Recognition of a DUF429 domain-containing protein by a minibinder

The target is a DUF429 domain-containing protein, and the chain studied here may be a single domain of it.

Target sequence: MKIVAIDPGETTGWSTWETEGLKKLDGGQAPLWEFVDALDMALDPANPDIGFDNEVTAALRGVKQIVCEDWAIYPREAESGALNWDKCRTARGIGAIELIARRYVVPLKLQPAAIKETAKAMGAEDLFVAPLHENRHENDSAYHAVHFTYREAAKAAGA

The binding site is mostly helical. Target residues Thr118, Ala121, Met122, Tyr150 and Ala154 offer a largely nonpolar surface, while Asp70, Lys109, Asp126 and Arg151 supply charge. The binder, a miniprotein of 93 residues, meets this site with four strands and adjoining loops.

Starting binder: MKKNRLILFVDLLDADDYRDTVKEIVKEYPGVEVFFLHNSEDESVTLITPFDKKDEEESARKLLISILEEIKEKLGENAIKDYSLFPTPRELR

A model of the two together, with the target as the first chain:
């Protein structure tokens, strides 16, 4: 199954994967709303392959599952004043992704940021080829893909 | 992939409420890492232990199952909604 994993933010990290054998297909970083537009175009069945020049849209075609890092206000953040414009923009971006998923009937899994530490402990960094610091946001998305894929494989094996 | 890991996913009734009890149990098992997830869609703990050789996998399974049974004993059978064991990388072909 082809999936997209998303680390939403002002610079949005994304990666696409074939879950059978956990094979990375593509990845990159894009401004939030350019990514959201590309996702909308890629998932819209009425959008033919005419004249598009967006590599992100091309990479996202055929995605059957969206995995996105969740955004939440934790009580400590609300009390400490740690909220900022970037968190608000991220929340709006996640809302747009939810609408796109709902509109085109593509399953969406929201995963907490804590997933990244769990995925590292699972050995996700052994799968990365690109330098982590250069493609930091893309790599952040990959942690979500690895965790999702391992969790789904574990559920299937446990039956 | 050079390192093998055995992963126990545990779906909990209330991960935040059980956090301290699970941490105390896991302290008795050196080398086991513990990770909690709590959001609108997840109430869970993940336990991860490495193993180097194939013949060590069964010992790692018994270790993680022992922790699972201690969680049941201290928090009750209803504390655990579901669980799954997954060895990586071998289960992902």
């Amino acid at each position: 199954m082809k999936i997209v994993a998303i680390d939403p933010g002002e610079t949005t990290g994304w990666s696409t994967w074939e879950t059978e054998g956990l094979k990375k297909l593509d990845g990159g970083q894009a401004p939030l709303w350019e990514f959201v537009d590309a996702l909308d175009m890629a998932l819209d069945p009425a959008n033919p392959d005419i004249g598009f020049d967006n590599e992100v849209t091309a990479a996202l075609r055929g995605v059957k599952q969206i995995v996105c890092e969740d955004w939440a206000i934790y009580p400590r953040e609300a009390e400490s004043g740690a909220l900022n414009w970037d968190k608000c923009r991220t929340a709006r971006g996640i809302g747009a992704i939810e609408l796109i998923a709902r509109r085109y009937v593509v399953p969406l899994k929201l995963q907490p940021a804590a997933i990244k530490e769990t995925a590292k402990a699972m050995g996700a960094e052994d799968l990365f080829v690109a330098p982590l610091h250069e493609n930091r946001h893309e790599n952040d998305s990959a942690y979500h893909a690895v965790h999702f894929t391992y969790r789904e494989a574990a559920k299937a094996a446990g039956a | 992939m050079k390192k093998n890991r055995l992963i126990l996913f545990v779906d909990l009734l209330d991960a935040d409420d059980y956090r301290d009890t699970v941490k105390e149990i896991v302290k008795e098992y050196p080398g086991v890492e513990v990770f909690f997830l709590h959001n609108s869609e997840d109430e869970s703990v993940t336990l991860i232990t490495p193993f180097d050789k194939k013949d060590e996998e069964e010992s790692a399974r018994k270790l993680l199952i022992s922790i699972l049974e201690e969680i049941k004993e201290k928090l009750g059978e209803n504390a655990i909604k579901d669980y799954s064991l997954f060895p990586t990388p071998r289960e992902l072909r």

All structures and binding outcomes described here are computed predictions, not measurements. Each design alters the incumbent, the best binder so far, and is compared with it.

1. The substitution R5K falls in the binder's first strand. Arg5 hydrogen-bonds to the backbone of target Ala121, lies against Met122 and Gly123, and forms a salt bridge with Asp126. Once R5K is introduced, the predicted interaction persists essentially unaltered, and the starting binder remains the incumbent. Lys5 keeps only the hydrogen bond, while binder Lys2 comes to rest against target Asp126. Arginine's other contacts appear to be dispensable or readily compensated.

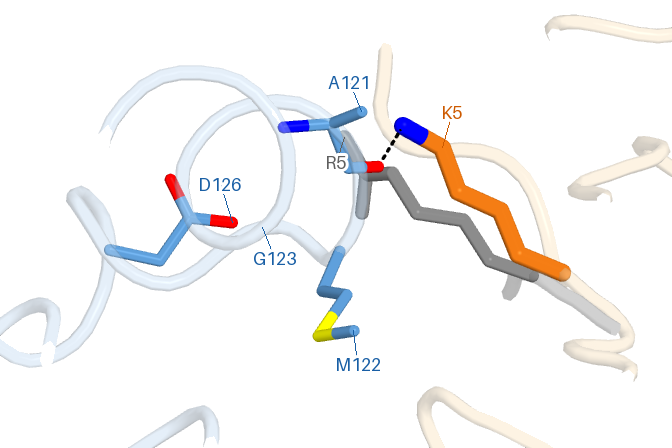
R5K beside target Ala121, Met122, Gly123 and Asp126, with the old side chain in gray, the new one in orange and target residues in blue. These views use one predicted model apiece and draw its polar contacts as dashes; a bond that most other predictions lack is treated as absent in the text.

2. L37I and I48M are made together. Leu37, in the binder's second strand, touches target Pro112, Ala114 and Ile115; Ile48, in the third, touches Ala121 and Met122. The variant shows a loss of predicted affinity and is set aside. Ile37 no longer reaches Ala114, and Met48 adds target Thr118. Binder Lys2 gains a salt bridge to target Asp126 as binder Glu41 loses its bridge to Lys109. Branching near the backbone at 37 or greater length at 48 may disturb the fit, but the effects cannot be separated.

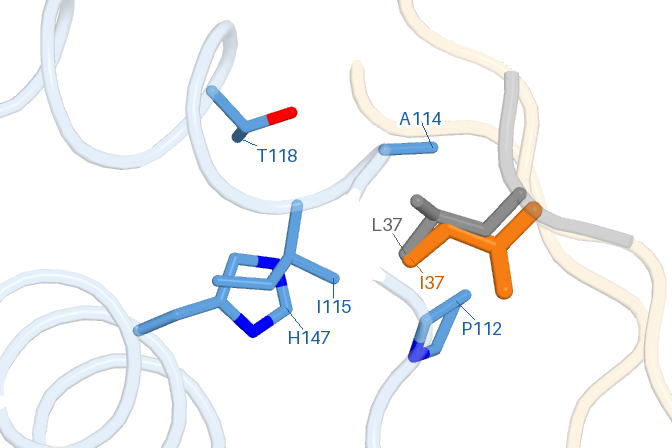
L37I among target Pro112, Ala114, Ile115, Thr118 and His147.

3. L37A reduces binder Leu37, which rests on target Pro112, Ala114 and Ile115, to a methyl side chain. Judged against the incumbent, the variant's modelled hold is firmer, and L37A is carried forward. Ala37 only grazes Pro112 and Ile115. Nearby, binder Asn39 gains a hydrogen bond to the backbone of target Leu110, although binder Glu41 and Asp42 lose their salt bridges to Lys109. Removing bulk plausibly lets the strand settle into a better position.

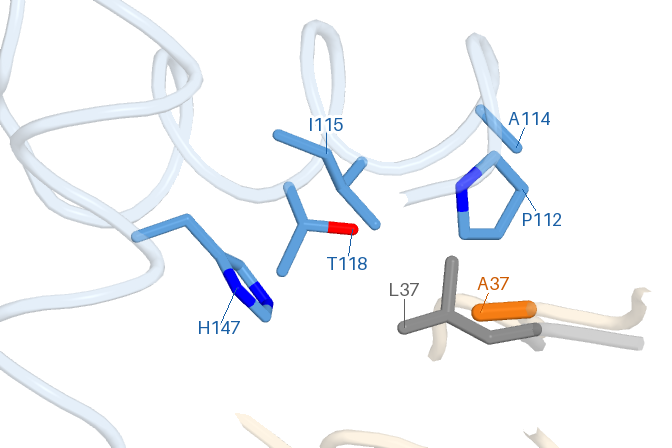
L37A among target Pro112, Ala114, Ile115, Thr118 and His147.

4. The binder is changed by R5Y, replacing an arginine that now bonds to the backbone of target Ala121 and leans on Met122. What follows for predicted binding is impairment, so Arg5 stays. Tyr5 touches Met122 and hydrogen-bonds to its backbone, and binder Asp42 regains its bridge to target Lys109. These contacts do not explain the loss. A rigid, neutral ring may suit the neighbourhood of target Asp126 less well than a flexible cation.

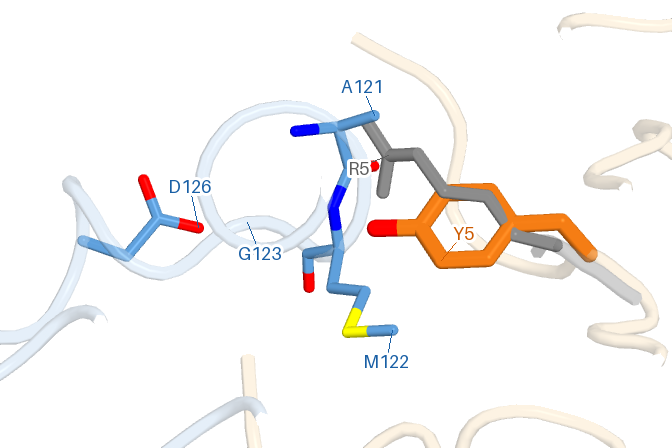
R5Y beside target Ala121, Met122, Gly123 and Asp126.

5. L85M alters the binder's fourth strand, where Leu85 touches the target's last residue, Ala159, and shares a backbone hydrogen bond with it. With L85M, the binder is predicted to hold the target more firmly, and this design becomes the incumbent. Met85 gives up Ala159 and merely brushes target Ala154, while binder Leu92 gains a backbone hydrogen bond with target Gly21. Since methionine touches so little, the benefit is probably indirect, perhaps a repositioning of the strand and the following loop.

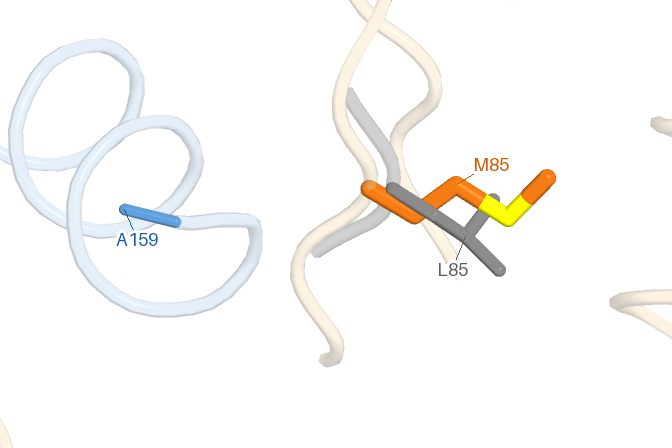
L85M shown with target Ala159.

6. S84H and T88I both lie in the fourth strand. Binder Ser84 touches target Ala154, and binder Thr88 rests on Tyr150 while hydrogen-bonding to the backbone of Met122. Once the pair is introduced, the computed interaction strengthens, and both substitutions are kept. His84 spans target Ala154 and Lys155; Ile88 trades the hydrogen bond for nonpolar contact with Met122 and retains Tyr150. Binder Phe86 also reaches target Ala157, and binder Leu92 leaves Gly21 for Gly123 and Asp126, while binder Arg5 and Ile48 cease to lean on Met122. Broader coverage of the helical surface is a likely cause, though neither substitution can be credited alone.

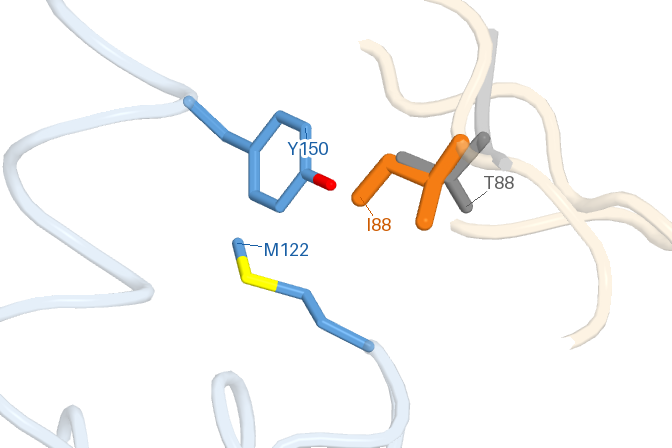
T88I beside target Met122 and Tyr150.

7. E33R reverses a charge in the binder's second strand, where Glu33 makes only glancing contact with target Ala121. The variant's predicted affinity is on a par with the incumbent's, and Glu33 is retained. Arg33 skims the same alanine and finds no new partner. The position seems too peripheral for the sign of its charge to matter.

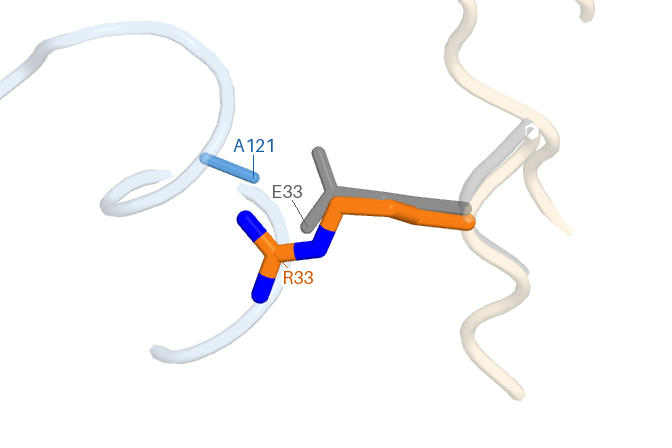
E33R near target Ala121.

8. F86L replaces a binder ring that lies across target Tyr150, Ala153, Ala154 and Ala157. Judged against the incumbent, the variant's expected hold is neither firmer nor looser, and Phe86 stays. Leu86 loses Ala157 but keeps the rest. A smaller hydrophobic group apparently covers the important part of this patch, with no need for aromatic character.

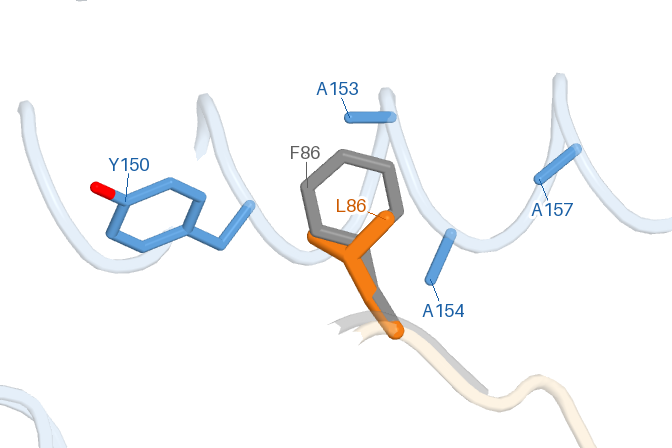
F86L against target Tyr150, Ala153, Ala154 and Ala157.

9. The binder is changed by F9H and I48L. Its Phe9, in the first strand, contacts target Met122, Tyr150, Arg151 and Ala154, while its Ile48 now touches only Ala121. Modelled binding is impaired, and the pair is discarded. His9 retains only Arg151, whereas Leu48 still meets Ala121. Contacts along the fourth strand shift too, with binder Phe86 exchanging target Ala153 and Ala157 for Met122. A smaller, polar ring in a hydrophobic setting is the likelier cause, although I48L may contribute.

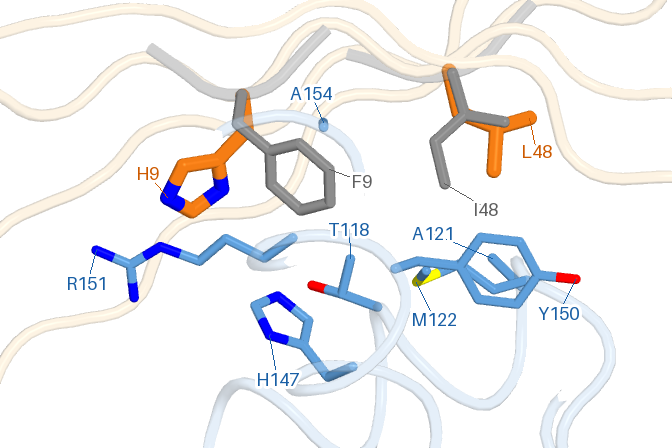
F9H and I48L with target residues including Ala121, Met122, Tyr150, Arg151 and Ala154.

10. I7W and M85Y introduce aromatic side chains into the first and fourth strands. Binder Ile7 sits against target Met122, and binder Met85 scarcely reaches Ala154. With these substitutions, the binder is predicted to hold the target far less firmly, and neither is kept. The variant cannot be placed reliably on the target, so its contacts cannot be read. Either large ring might crowd the interface or disturb the binder's own fold.

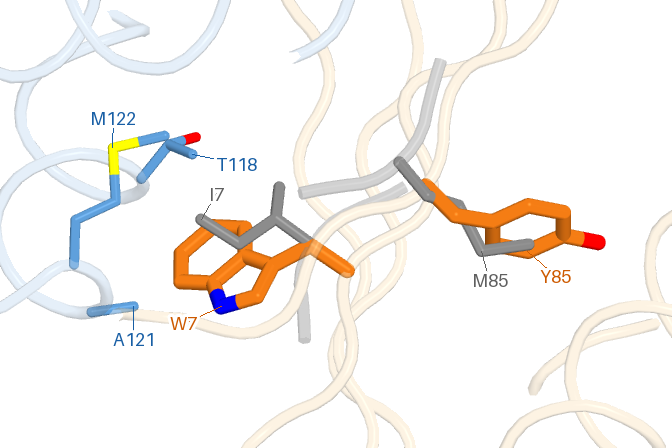
I7W and M85Y shown with target Thr118, Ala121 and Met122.

11. D11N neutralizes binder Asp11, a first-strand residue that forms a salt bridge with target Arg151. Once D11N is introduced, the modelled interaction persists much as before, and the incumbent stands. Asn11 meets the same arginine through a hydrogen bond. A neutral acceptor seems sufficient, possibly because the attraction of an ion pair is partly offset by the cost of removing water from its charges.

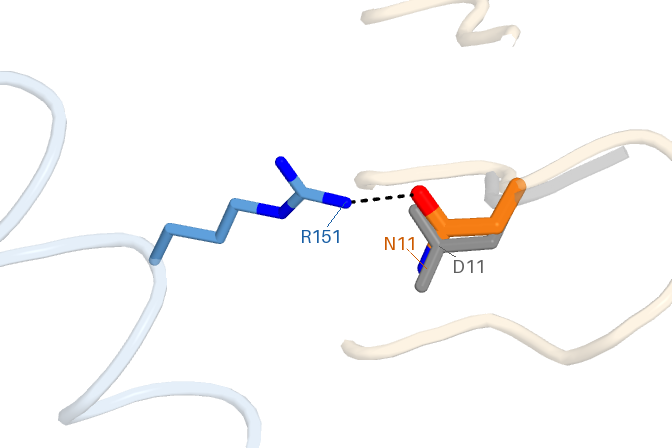
D11N beside target Arg151.

12. F86I puts a branched aliphatic group in place of binder Phe86, which covers target Tyr150, Ala153, Ala154 and Ala157. The result is parity in predicted affinity, and the substitution is not adopted. Ile86 keeps all but Ala157, and binder Phe9 loses touch with target Met122. As with leucine, nonpolar coverage appears to matter more here than exact shape.

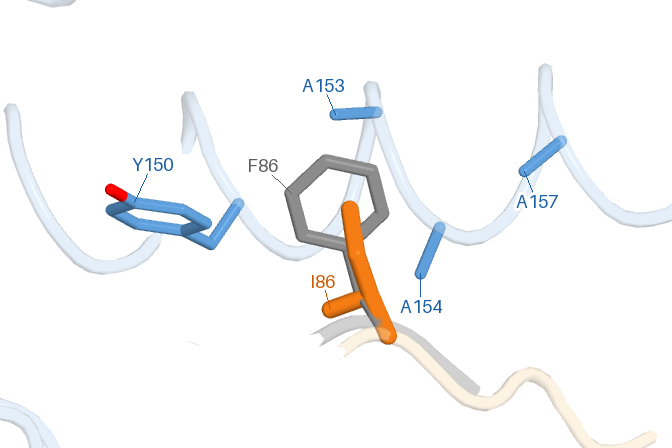
F86I against target Tyr150, Ala153, Ala154 and Ala157.

13. I7S places a small polar residue where binder Ile7 meets target Met122. Judged against the incumbent, the variant's computed hold is about the same, and Ile7 remains. Ser7 hardly reaches Met122, but binder Arg5, Pro89 and Leu92 gain contact with target Met122, Tyr150 and Val146, respectively. These adjustments may offset the loss, or the isoleucine may contribute little in the first place.

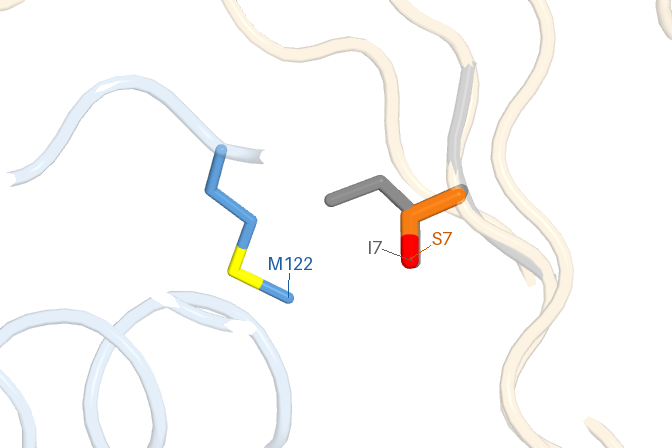
I7S beside target Met122.

14. The binder is changed by L92M in its terminal loop. Leu92 nestles against target Gly123, Leu127 and Tyr150, and its backbone hydrogen-bonds to Asp126. What follows is weaker predicted binding, so leucine is retained. Met92 keeps the nonpolar contacts but lacks the hydrogen bond. Binder Arg5 also loses its bond to the backbone of target Met122, and binder Phe86 parts from Ala157. Leucine's compact, branched shape may seat the loop better than a flexible methionine does.

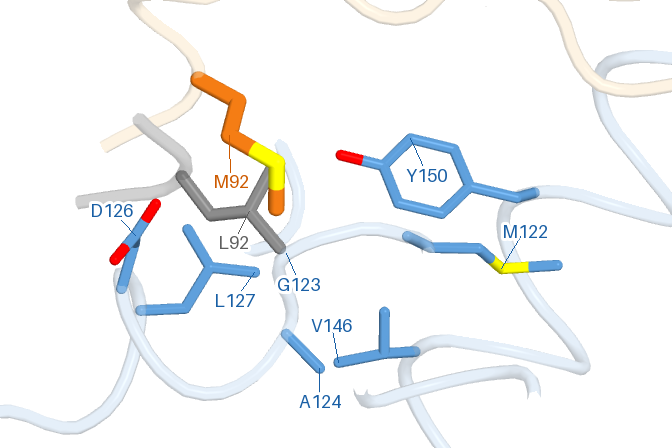
L92M among target residues including Gly123, Asp126, Leu127 and Tyr150.

15. I88L is combined with R93Y. Binder Ile88 lies on target Met122 and Tyr150, while the binder's last residue, Arg93, lightly brushes Asp126 and Leu127. With this pair, the binder is expected to hold the target less firmly, and the incumbent stands. Leu88 keeps the same partners, but Tyr93 makes no lasting contact. Binder Leu92 loses target Gly123 and Asp126, and binder Phe86 loses Ala157. The loop may be displaced by altered branching at 88 or by the removal of a positive charge near Asp126.

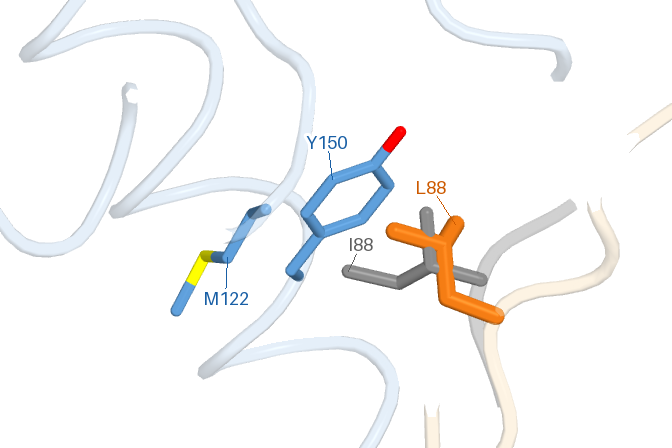
I88L beside target Met122 and Tyr150.

16. R5K and D11E change side-chain length while preserving charge. Binder Arg5 now hydrogen-bonds to the backbone of target Met122, and binder Asp11 pairs with Arg151. Once both are introduced, the predicted interaction is essentially unchanged, and neither is carried forward. Lys5 rests on Met122 without the hydrogen bond, and Glu11 maintains the salt bridge. Both positions seem to accept close chemical relatives.

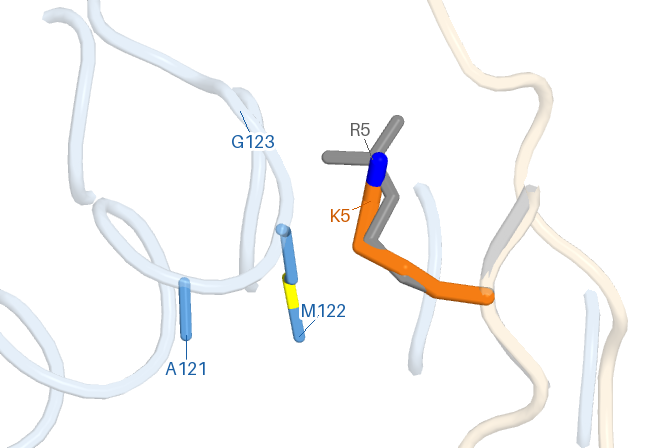
R5K beside target Ala121, Met122 and Gly123.

17. I88V shortens binder Ile88, which touches target Met122 and Tyr150, by one carbon. The variant's predicted affinity roughly matches the incumbent's, and Ile88 stays. Val88 keeps Tyr150 but not Met122, and binder Phe86 loses target Ala157. This suggests that a nonpolar, beta-branched residue against Tyr150 is enough.

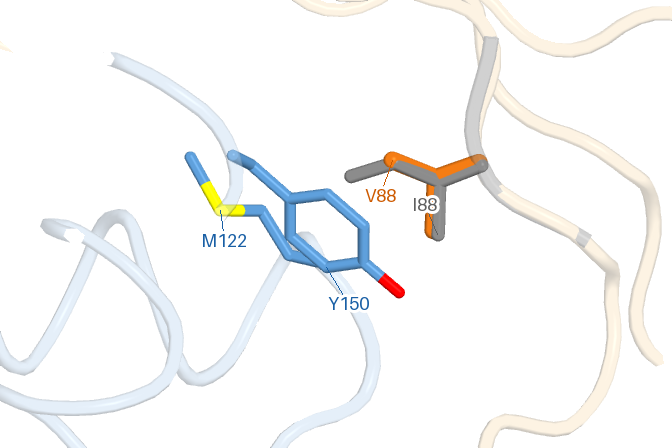
I88V beside target Met122 and Tyr150.

18. R5Y is made in the present incumbent, where binder Arg5 hydrogen-bonds to the backbone of target Met122. Judged against that incumbent, the variant's modelled hold is far looser, and it is rejected. Tyr5 finds no stable partner. Binder Leu92 loses target Gly123 and Asp126, and binder Phe86 loses Ala157, although binder Asn39 gains packing against Asp70. Because lysine is tolerated without the hydrogen bond, the likelier fault is tyrosine's bulk or lack of charge, which may also unseat the terminal loop.

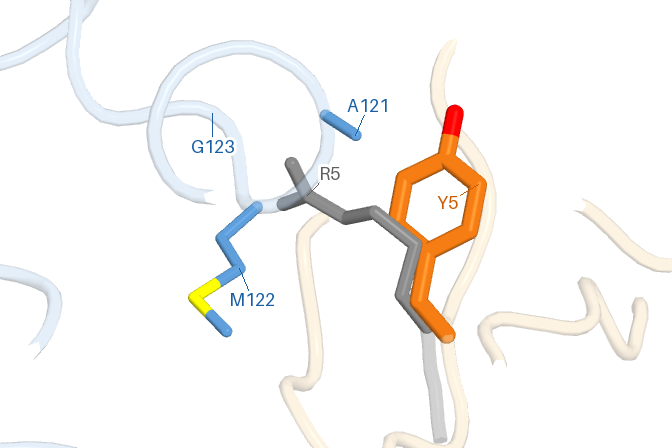
R5Y beside target Ala121, Met122 and Gly123.

The best binder overall is design 6, which carries L37A, S84H, L85M and T88I. It is predicted to bind far better than the starting sequence, and its interface is modelled with confidence.

Final binder: MKKNRLILFVDLLDADDYRDTVKEIVKEYPGVEVFFAHNSEDESVTLITPFDKKDEEESARKLLISILEEIKEKLGENAIKDYHMFPIPRELR

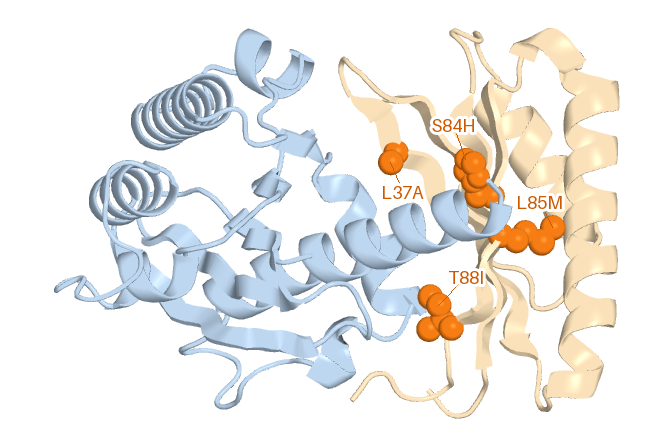
The whole final complex, with the target in pale blue, the binder in pale orange and the side chains changed by L37A, S84H, L85M and T88I as orange spheres.

For this target, the predictions favor hydrophobic coverage of Met122, Tyr150 and the neighbouring alanines, supplied chiefly by binder positions 9, 86, 88 and 92. Phenylalanine is the best-supported choice at 9, and leucine is preferred to methionine at 92. Position 86 accepts phenylalanine, leucine or isoleucine, and 88 accepts isoleucine or valine. Histidine at 84 is favored in company with Ile88. Alanine at 37 and methionine at 85 each improve predicted binding while touching the target less than the leucines they replace. Binder Phe35, Thr46 and Ile48 cover the helix around target Thr118 and Ala121, and binder Asn39 bonds to target Asp70 and Leu110, though none of these is varied alone.

Among the polar positions, the predictions favor a flexible cation at binder position 5 and an acid or amide at 11, facing target Arg151. Position 33 tolerates either charge, and 7 tolerates serine. They weigh most clearly against tyrosine at 5 and the pairing of tryptophan at 7 with tyrosine at 85. The combinations L37I with I48M, F9H with I48L, and I88L with R93Y are also disfavored, although the responsible member of each pair remains uncertain.